The target is a DUF6907 domain-containing protein from Streptomyces, and the sequence used here may be just one domain of it. Its binding site combines strands with neighbouring loops and carries acidic, basic and hydrophobic side chains.

Target sequence: MTAKTAARPVVPWAGQCPKWCDVDHGNDIPEDVFHRSAFAVLKPDASRSGWEGAWELHAHVVVPEVKQGDDPGLLVIDTQAGTAGPSVELDVTQVDEFIRQQKVFLARVEQMRDQLTHAVEEQQS

The binder is a nanobody, which starts as: EVQLVESGGGLVQAGESLRLSCAASGSIFHVLAMGWYRQPPGKQREGVAAIYLGGSKYYAESVKGRFAISKANAKNTVYLQMNSLRPEDTAVYYCKVQTVRDTYWGQGTQVTVSS

The two are predicted to dock like this:
């Protein structure tokens, strides 16, 4: 059945968000709907730093409801330290590589934790 | 973050023109959409016009042929040229800017069209 081409009605978007969408799209133009996840936040304890700002990493997903060319959606990672810093925007393939690198980084941090523990124990002798 | 500064509203007579401006400031690098919504007295907010990253544009049917949206990328500014204004165009007009990080709204500017 071929749909007739008609003048586009002036209506807000009436679709349903994915369960992960954390944004209200009430009265939005359909092309204006960008689904956005809640943020994942990495925030180390900075109480010893004496610096008044917070150092945080934030990650979230943004996906357009109406596809504009080849842009399927992105994972966005940014910092919340001070003024707005650069963001990193990853497609699915780039996310996979980022995850692989994160696993390597975590393993190295675990080794450094062990090194710190042994060094602190030697000071107490 | 992103801050939006709107200007250009006011009181005009039917048939006249106004140009709204909305300048986005701060570290804005990956704008997905810029546009205008309006809220007429006693009514829900409605979309008016938008311009998207690839250059495509949206216009509400009630404003097609009378309103024109444009942007100045070097200034991170979106404009709405409103021609042949009618009393039913009376509303608070809100700038909306969407980046990869978040959605930002202006504080609104009143446009009043008397007959």
């Amino acid at each position: 059945m071929t749909a007739k081409t008609a003048a586009r009605p002036v209506v807000p978007w009436a679709g349903q968000c994915p369960k992960w969408c954390d944004v209200d799209h009430g009265n939005d133009i359909p092309e204006d709907v960008f689904h956005r996840s809640a943020f994942a936040v990495l925030k180390p304890d900075a109480s010893r730093s004496g610096w008044e700002g917070a150092w945080e990493l934030h990650a979230h997903v943004v996906v357009p409801e109406v596809k504009q060319g080849d842009d399927p959606g992105l994972l966005v990672i940014d910092t919340q330290a001070g003024t707005a810093g650069p963001s990193v925007e990853l497609d699915v393939t780039q996310v996979d590589e980022f995850i692989r690198q994160q696993k390597v980084f975590l393993a190295r941090v675990e080794q450094m934790r062990d090194q710190l523990t042994h060094a602190v124990e030697e000071q107490q002798s | 973050e992103v801050q939006l500064v709107e200007s250009g509203g006011g009181l005009v007579q039917a048939g006249e023109s106004l140009r709204l401006s909305c300048a986005a400031s701060g570290s804005i690098f990956h704008v997905l959409a810029m546009g205008w919504y309006r809220q007429p007295p006693g009514k829900q907010r409605e979309g008016v016009a938008a311009i998207y990253l690839g250059g495509s544009k949206y216009y509400a049917e009630s404003v097609k042929g009378r309103f024109a949206i444009s942007k100045a990328n070097a200034k991170n500014t979106v404009y709405l040229q409103m021609n042949s204004l009618r009393p039913e165009d009376t509303a608070v007009y809100y700038c909306k800017v969407q980046t990869v990080r978040d959605t930002y709204w202006g504080q609104g500017t009143q446009v009043t069209v008397s007959s």

Residues are numbered sequentially along each chain, without an antibody numbering scheme. All structures and outcomes here are model predictions, untested by experiment. Each candidate is built on, and compared with, the working design: the best one so far.

## Candidate 1: L32R

Can L32R be regarded as beneficial for engagement of the target?

Prediction: No, it is highly detrimental. Binder Leu32, in CDR1, rests against target Phe34, but with arginine the model finds no reliable binding arrangement. A long, charged side chain probably suits this hydrophobic contact poorly.

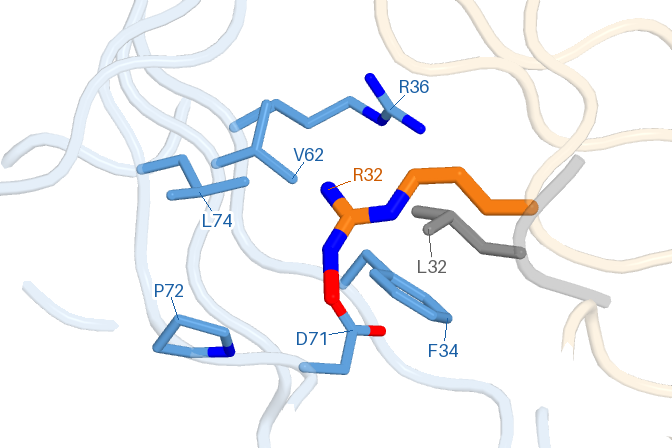
L32R near target Phe34, Arg36 and Val62, with the old side chain gray, the new one orange and target residues blue. These views use one predicted model apiece and draw its polar contacts as dashes; only those that persist from model to model count as bonds in the text.

## Candidate 2: S27F and L32Y

In the computational model, do S27F and L32Y tighten or loosen the complex?

Prediction: They loosen it greatly, leaving its geometry uncertain. In CDR1, Ser27 only grazes target Ala84, while Leu32 meets target Phe34. Either aromatic replacement could be too bulky, and their effects cannot be separated.

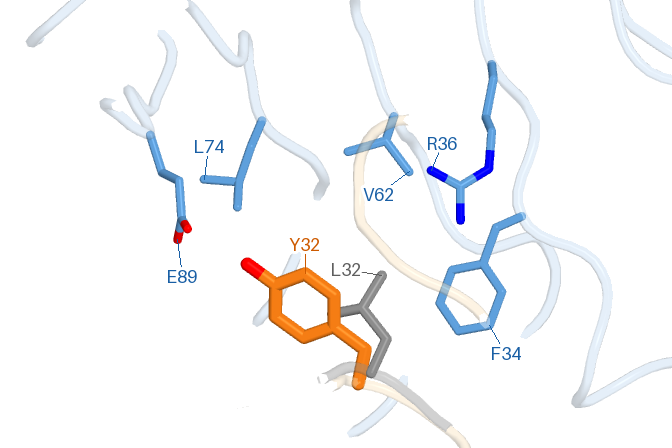
L32Y overlaid on the earlier pose, near target Phe34, Arg36 and Val62.

## Candidate 3: A50Q

Suppose A50Q were introduced into the binder. What would happen to its binding?

Prediction: It would probably weaken sharply. Ala50, in CDR2, lies at the edge of contact with target Asp32, and the glutamine variant cannot be placed with confidence. There may be room here for only a small side chain.

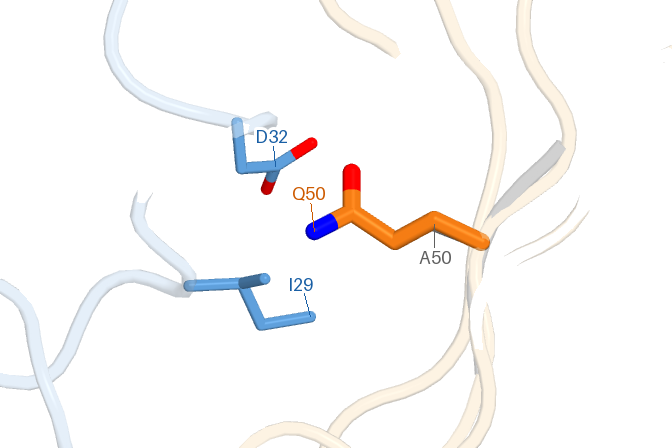
A50Q overlaid on the earlier pose, beside target Ile29 and Asp32.

## Candidate 4: L32Y and Y58F

Is the combination of L32Y and Y58F an upgrade?

Prediction: No, a major downgrade, with no dependable pose. Y58F removes the hydroxyl from a CDR2 ring that lies against target Arg8 and Ile29. L32Y again puts a large ring beside target Phe34. Its presence in both poor pairs makes it suspect, though it is never tried alone.

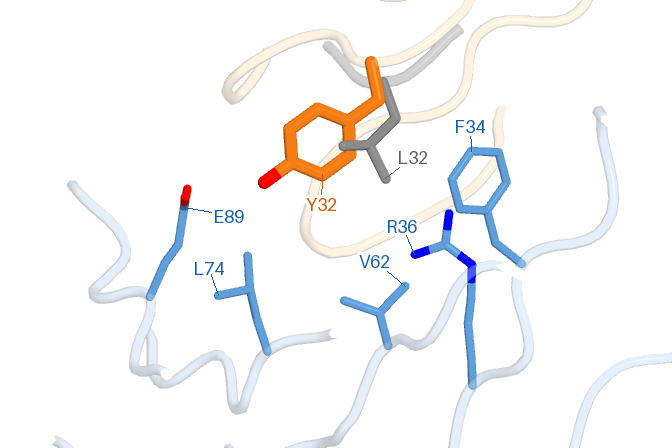
L32Y overlaid on the earlier pose, with target Phe34, Val62 and Leu74.

## Candidate 5: L32I and V100Y

Is the variant with L32I and V100Y a stronger binder?

Prediction: No, it binds about as well. Ile32 keeps leucine's contact with target Phe34. In CDR3, Tyr100 preserves valine's backbone hydrogen bonds and its packing against target Val76 and Glu89, while also reaching Leu74 and hydrogen bonding to Asp71. Binder Gln98 and Asp102 lose hydrogen bonds, which may offset the gains. Neither mutation is kept.

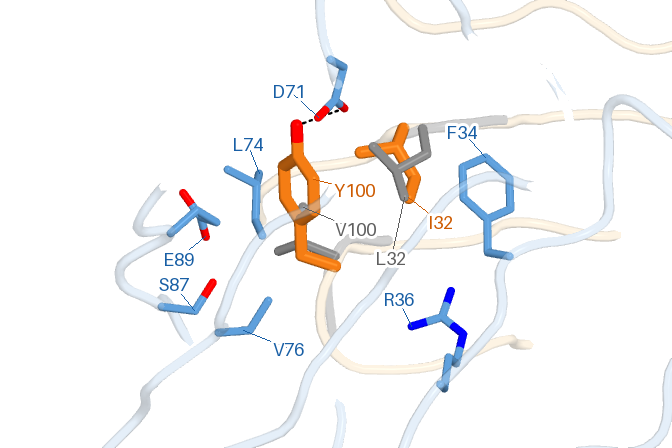
V100Y and L32I among target Phe34, Asp71, Leu74, Val76 and Glu89.

## Candidate 6: H30R

Can H30R be regarded as beneficial for engagement of the target?

Prediction: Yes, it is beneficial. His30, in CDR1, hydrogen bonds to target Glu89, and arginine turns this into a salt bridge. Its dependable positive charge likely suits the carboxylate better. Binder Phe29 also settles against target Asp78 and Ser87, and binder Tyr52 gains a hydrogen bond to target Asp71. H30R enters the working design.

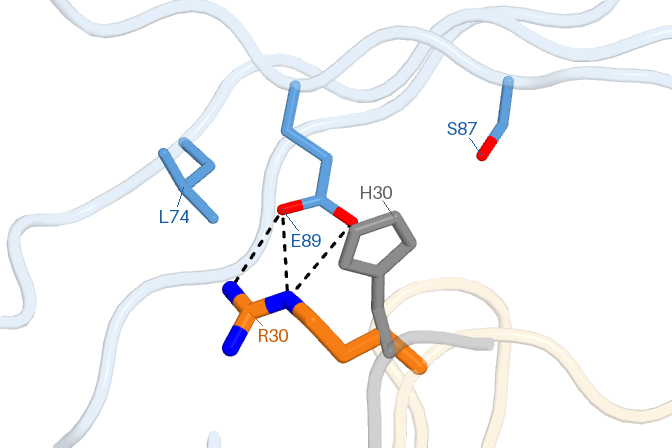
H30R with target Leu74, Ser87 and Glu89.

## Candidate 7: L32V

In the computational model, does L32V tighten or loosen the complex?

Prediction: It loosens it severely, and no credible pose emerges. Valine is hydrophobic like leucine but one carbon smaller, so it may fill the space beside target Phe34 inadequately. Size seems to matter here as well as hydrophobicity.

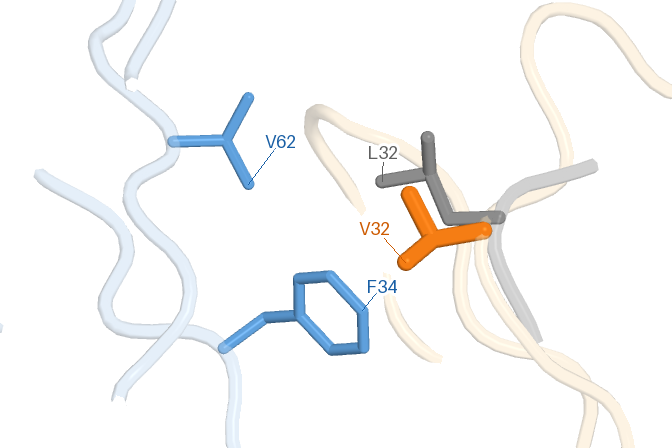
L32V overlaid on the earlier pose, near target Phe34 and Val62.

## Candidate 8: L32Q and Y52R

Suppose L32Q and Y52R were introduced. What would happen to binding?

Prediction: It would probably weaken. Gln32 still meets target Phe34, but with a polar side chain. In CDR2, Arg52 replaces tyrosine's hydrogen bond to target Asp71 with a salt bridge and bonds to the backbone of Glu31 and Val66, but gives up the contact with Phe34. Binder Phe29 also leaves target Asp78 and Ser87. The new polar interactions may not repay the lost packing.

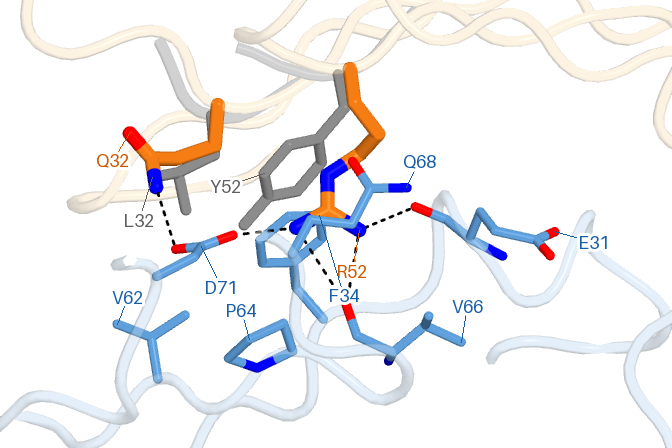
Y52R and L32Q with target Glu31, Phe34, Val66, Gln68 and Asp71.

## Candidate 9: V100F and R101M

Is the combination of V100F and R101M an upgrade?

Prediction: No, a steep downgrade. Phe100 retains valine's contacts with target Val76 and Glu89. Met101 stays against target Phe39 and Asp78, but loses arginine's salt bridge to Asp78 and its backbone hydrogen bond to His60. The binder shifts, and its Ala33 parts from target Phe34. Lost charge is a plausible cause, although the larger ring could contribute.

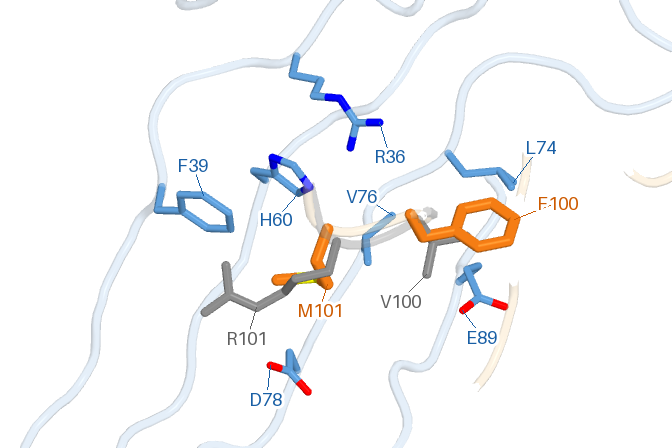
R101M and V100F with target Phe39, His60, Val76, Asp78 and Glu89.

## Candidate 10: L32H and A50S

Is the variant with L32H and A50S a stronger binder?

Prediction: No, it is a much weaker binder. His32 remains against target Phe34, whereas Ser50 keeps little of alanine's contact with target Asp32. Binder Tyr52 also loses its hold on target Asp71. Both mutations add polarity where nonpolar side chains sat, so either could be responsible.

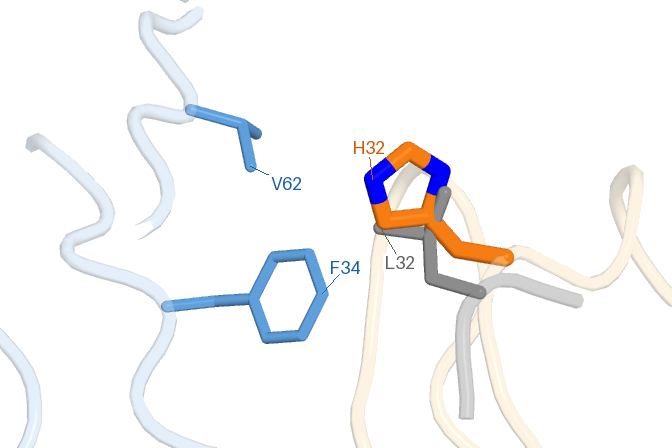
L32H beside target Phe34 and Val62.

## Candidate 11: Y52T and R101A

Can Y52T and R101A together be regarded as beneficial?

Prediction: No, they are strongly detrimental, and the binder's placement becomes unreliable. Threonine removes a ring that touches target Phe34, Gln68 and Asp71. Alanine cannot supply Arg101's salt bridge to target Asp78 or its reach to Phe39. This pair alone cannot show which loss matters more.

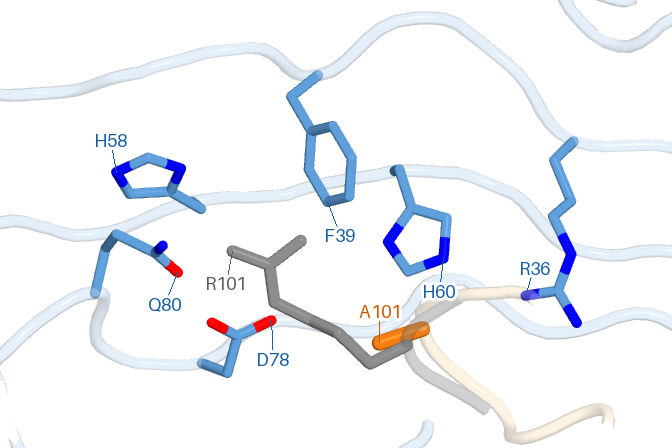
R101A overlaid on the earlier pose, near target Phe39, His60 and Asp78.

## Candidate 12: Y58N and T103Q

In the computational model, do Y58N and T103Q tighten or loosen the complex?

Prediction: They loosen it. Binder Tyr58 now lies against target Glu31 and Gln68. Asparagine hydrogen bonds to Glu31 but no longer reaches Gln68. In CDR3, Gln103 forfeits threonine's hydrogen bond to target Arg36, and Lys96 loses one to the backbone of target Asp32. Any of these losses might contribute.

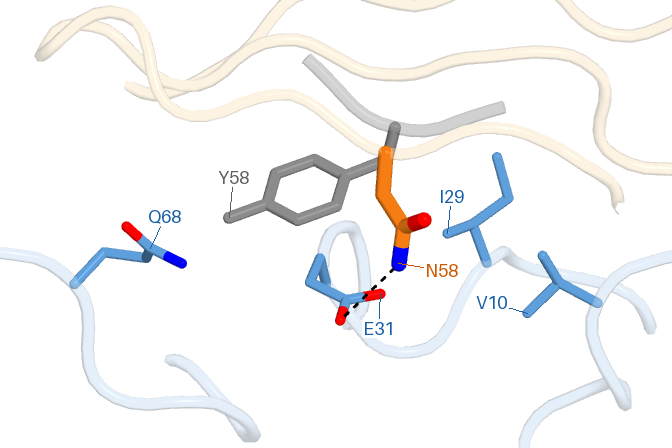
Y58N with target Ile29, Glu31 and Gln68.

## Candidate 13: A33M and A50Y

Suppose A33M and A50Y were introduced. What would happen to binding?

Prediction: It would probably weaken drastically, with no well-defined complex. Binder Ala33 sits against target Phe34, and binder Ala50 against target Asp32. Larger side chains probably crowd these close contacts. That fits the A50Q result, but leaves the effect of A33M unknown.

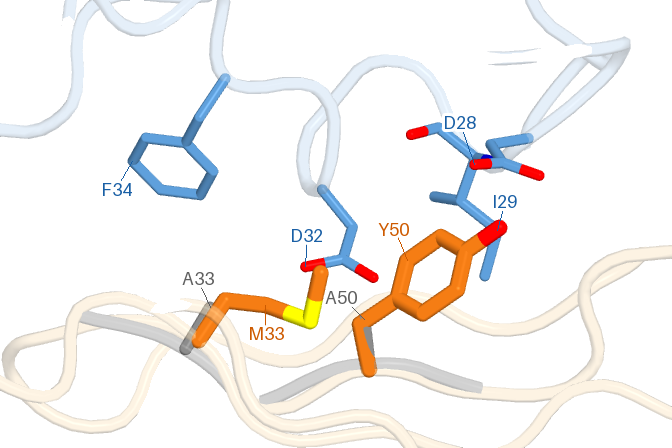
A50Y and A33M overlaid on the earlier pose, near target Ile29, Asp32 and Phe34.

## Candidate 14: Y52T and Q98N

Is the combination of Y52T and Q98N an upgrade?

Prediction: Yes, an upgrade. Of tyrosine's partners, Thr52 keeps only target Gln68. In CDR3, the shorter Asn98 preserves glutamine's hydrogen bonds to target Asp32 and Arg36 and its contact with Phe34. Binder Ala50 newly meets target Ile29. Smaller side chains may allow a snugger fit, but the contacts do not clearly explain the gain.

Both mutations are carried forward. Since Y52T is tolerated here, R101A becomes the likelier problem in candidate 11.

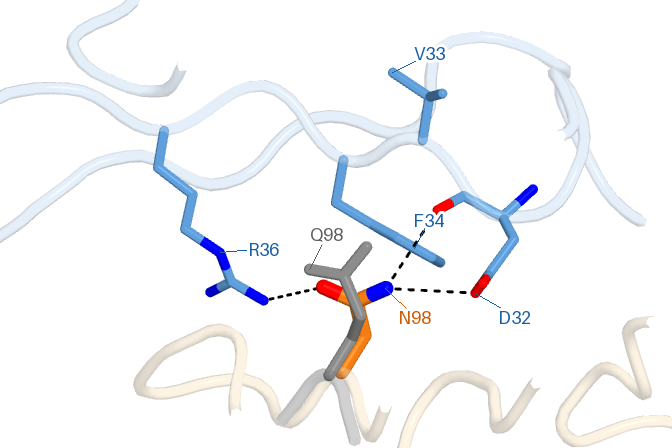
Q98N with target Asp32, Phe34 and Arg36.

## Candidate 15: R101T

Is the R101T variant a stronger binder?

Prediction: No, it is a weaker binder. Arg101 forms a salt bridge with target Asp78, hydrogen bonds to His58 and His60, and lies against Phe39. Threonine only skims this surface, and binder Phe29 loses its contacts with target Asp78 and Ser87. This single mutation suggests that arginine's length and charge are valuable here.

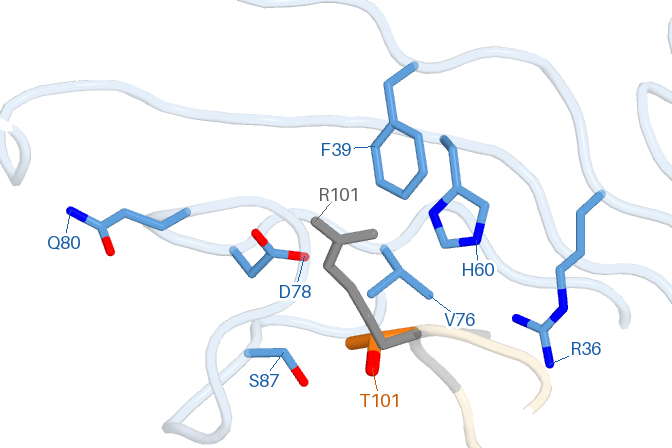
R101T among target Arg36, Phe39, His60 and Asp78.

## Candidate 16: T103Q

Can T103Q be regarded as beneficial for engagement of the target?

Prediction: No, it is inconsequential. Threonine's hydrogen bond to target Arg36 gives way to glancing contacts with Val23, Asp24 and Arg36. That bond appears dispensable, which points toward Y58N as the liability in candidate 12, although the background differs. Thr103 stays.

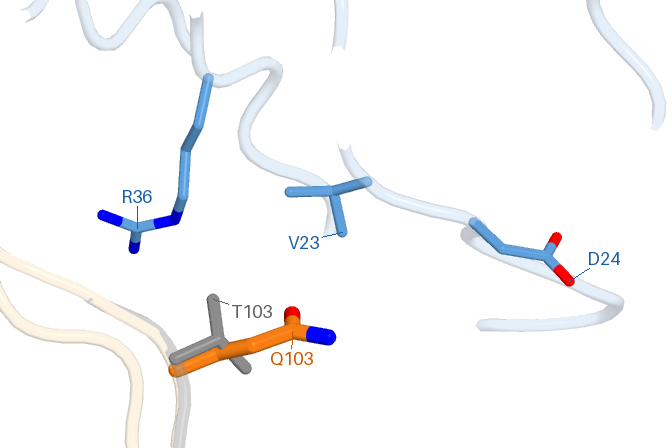
T103Q near target Val23, Asp24 and Arg36.

## Candidate 17: L32I and L53S

In the computational model, do L32I and L53S tighten or loosen the complex?

Prediction: They tighten it. Ile32 maintains leucine's contact with target Phe34. In CDR2, Leu53 has no consistent partner, whereas serine hydrogen bonds to target Asp71. Binder Phe29 also reaches target Gly82, and the backbone of Arg101 bonds to target Arg36. A hydroxyl facing a carboxylate is a plausible gain, but neither mutation is tested alone. Both join the working design.

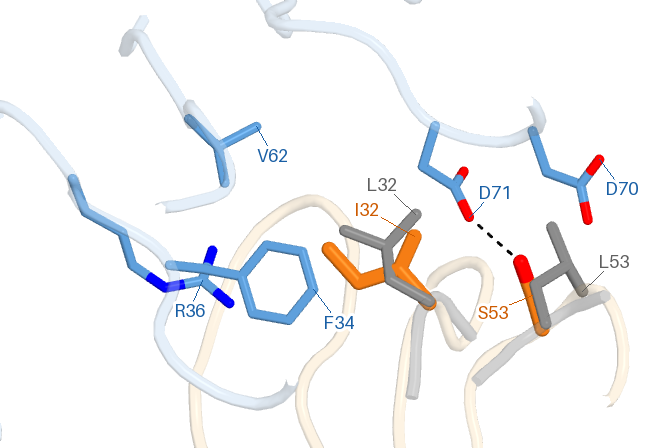
L32I and L53S with target Phe34, Val62 and Asp71.

## Candidate 18: Y58K and R101D

Suppose Y58K and R101D were introduced. What would happen to binding?

Prediction: It would probably weaken greatly, as the model settles on no trustworthy pose. Lysine removes the ring resting against target Glu31. Aspartate puts a negative charge where Arg101 pairs with target Asp78, so repulsion is likely, though Y58K may share the responsibility.

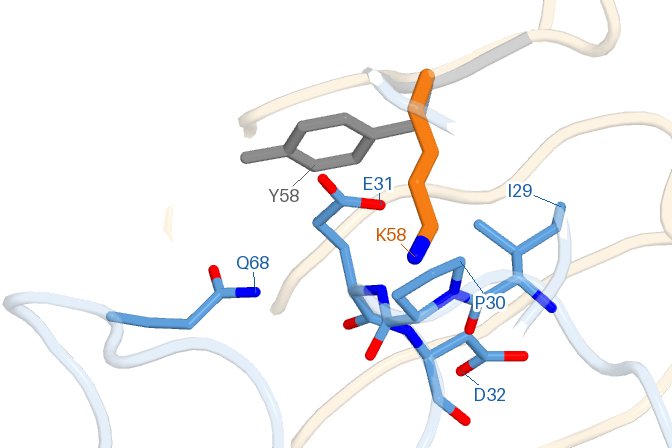
Y58K overlaid on the earlier pose, near target Ile29, Glu31 and Gln68.

## What this target wants from a binder

The best design overall is candidate 17, which carries H30R, L32I, Y52T, L53S and Q98N. It is predicted to bind far better than the starting nanobody, with a confidently modelled interface.

Final sequence: EVQLVESGGGLVQAGESLRLSCAASGSIFRVIAMGWYRQPPGKQREGVAAITSGGSKYYAESVKGRFAISKANAKNTVYLQMNSLRPEDTAVYYCKVNTVRDTYWGQGTQVTVSS

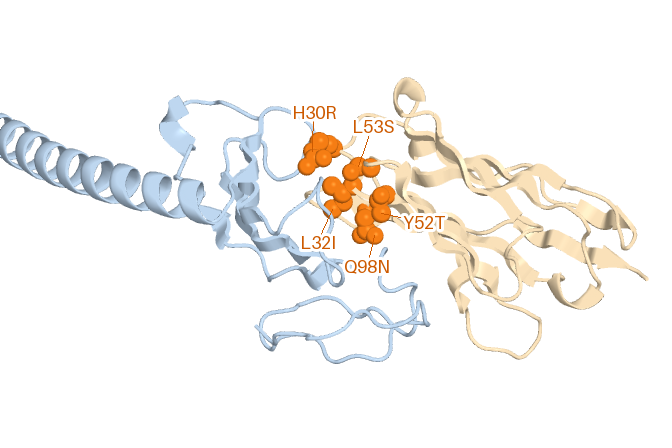
The final complex, with the target pale blue, the binder pale orange and side chains that differ from the start as orange spheres.

The predictions favor positive charges facing the target's acidic residues. Binder Arg30 pairs with target Asp71 and Glu89, and binder Arg101 with target Asp78. Binder Lys96, never varied, pairs with target Asp28 and Asp32.

Against target Phe34, they favor leucine or isoleucine at binder position 32, with Ala33 alongside. Binder position 50 does best as alanine, close to target Ile29 and Asp32, and position 58 as tyrosine, against target Glu31. Compact polar residues suit binder positions 52, 53 and 98, though that evidence comes from paired mutations.

Other modelled contacts complete the interface. The CDR3 backbone from Thr99 to Asp102 hydrogen bonds to target Arg36, binder Val100 meets target Val76, and binder Phe29 lies along the target's Gly82 to Ala84 loop. Framework Tyr37 hydrogen bonds to target Ile29 and Asp32.

The predictions argue against replacing binder Arg101, enlarging Ala50, or putting a smaller, charged, polar or aromatic side chain at binder position 32.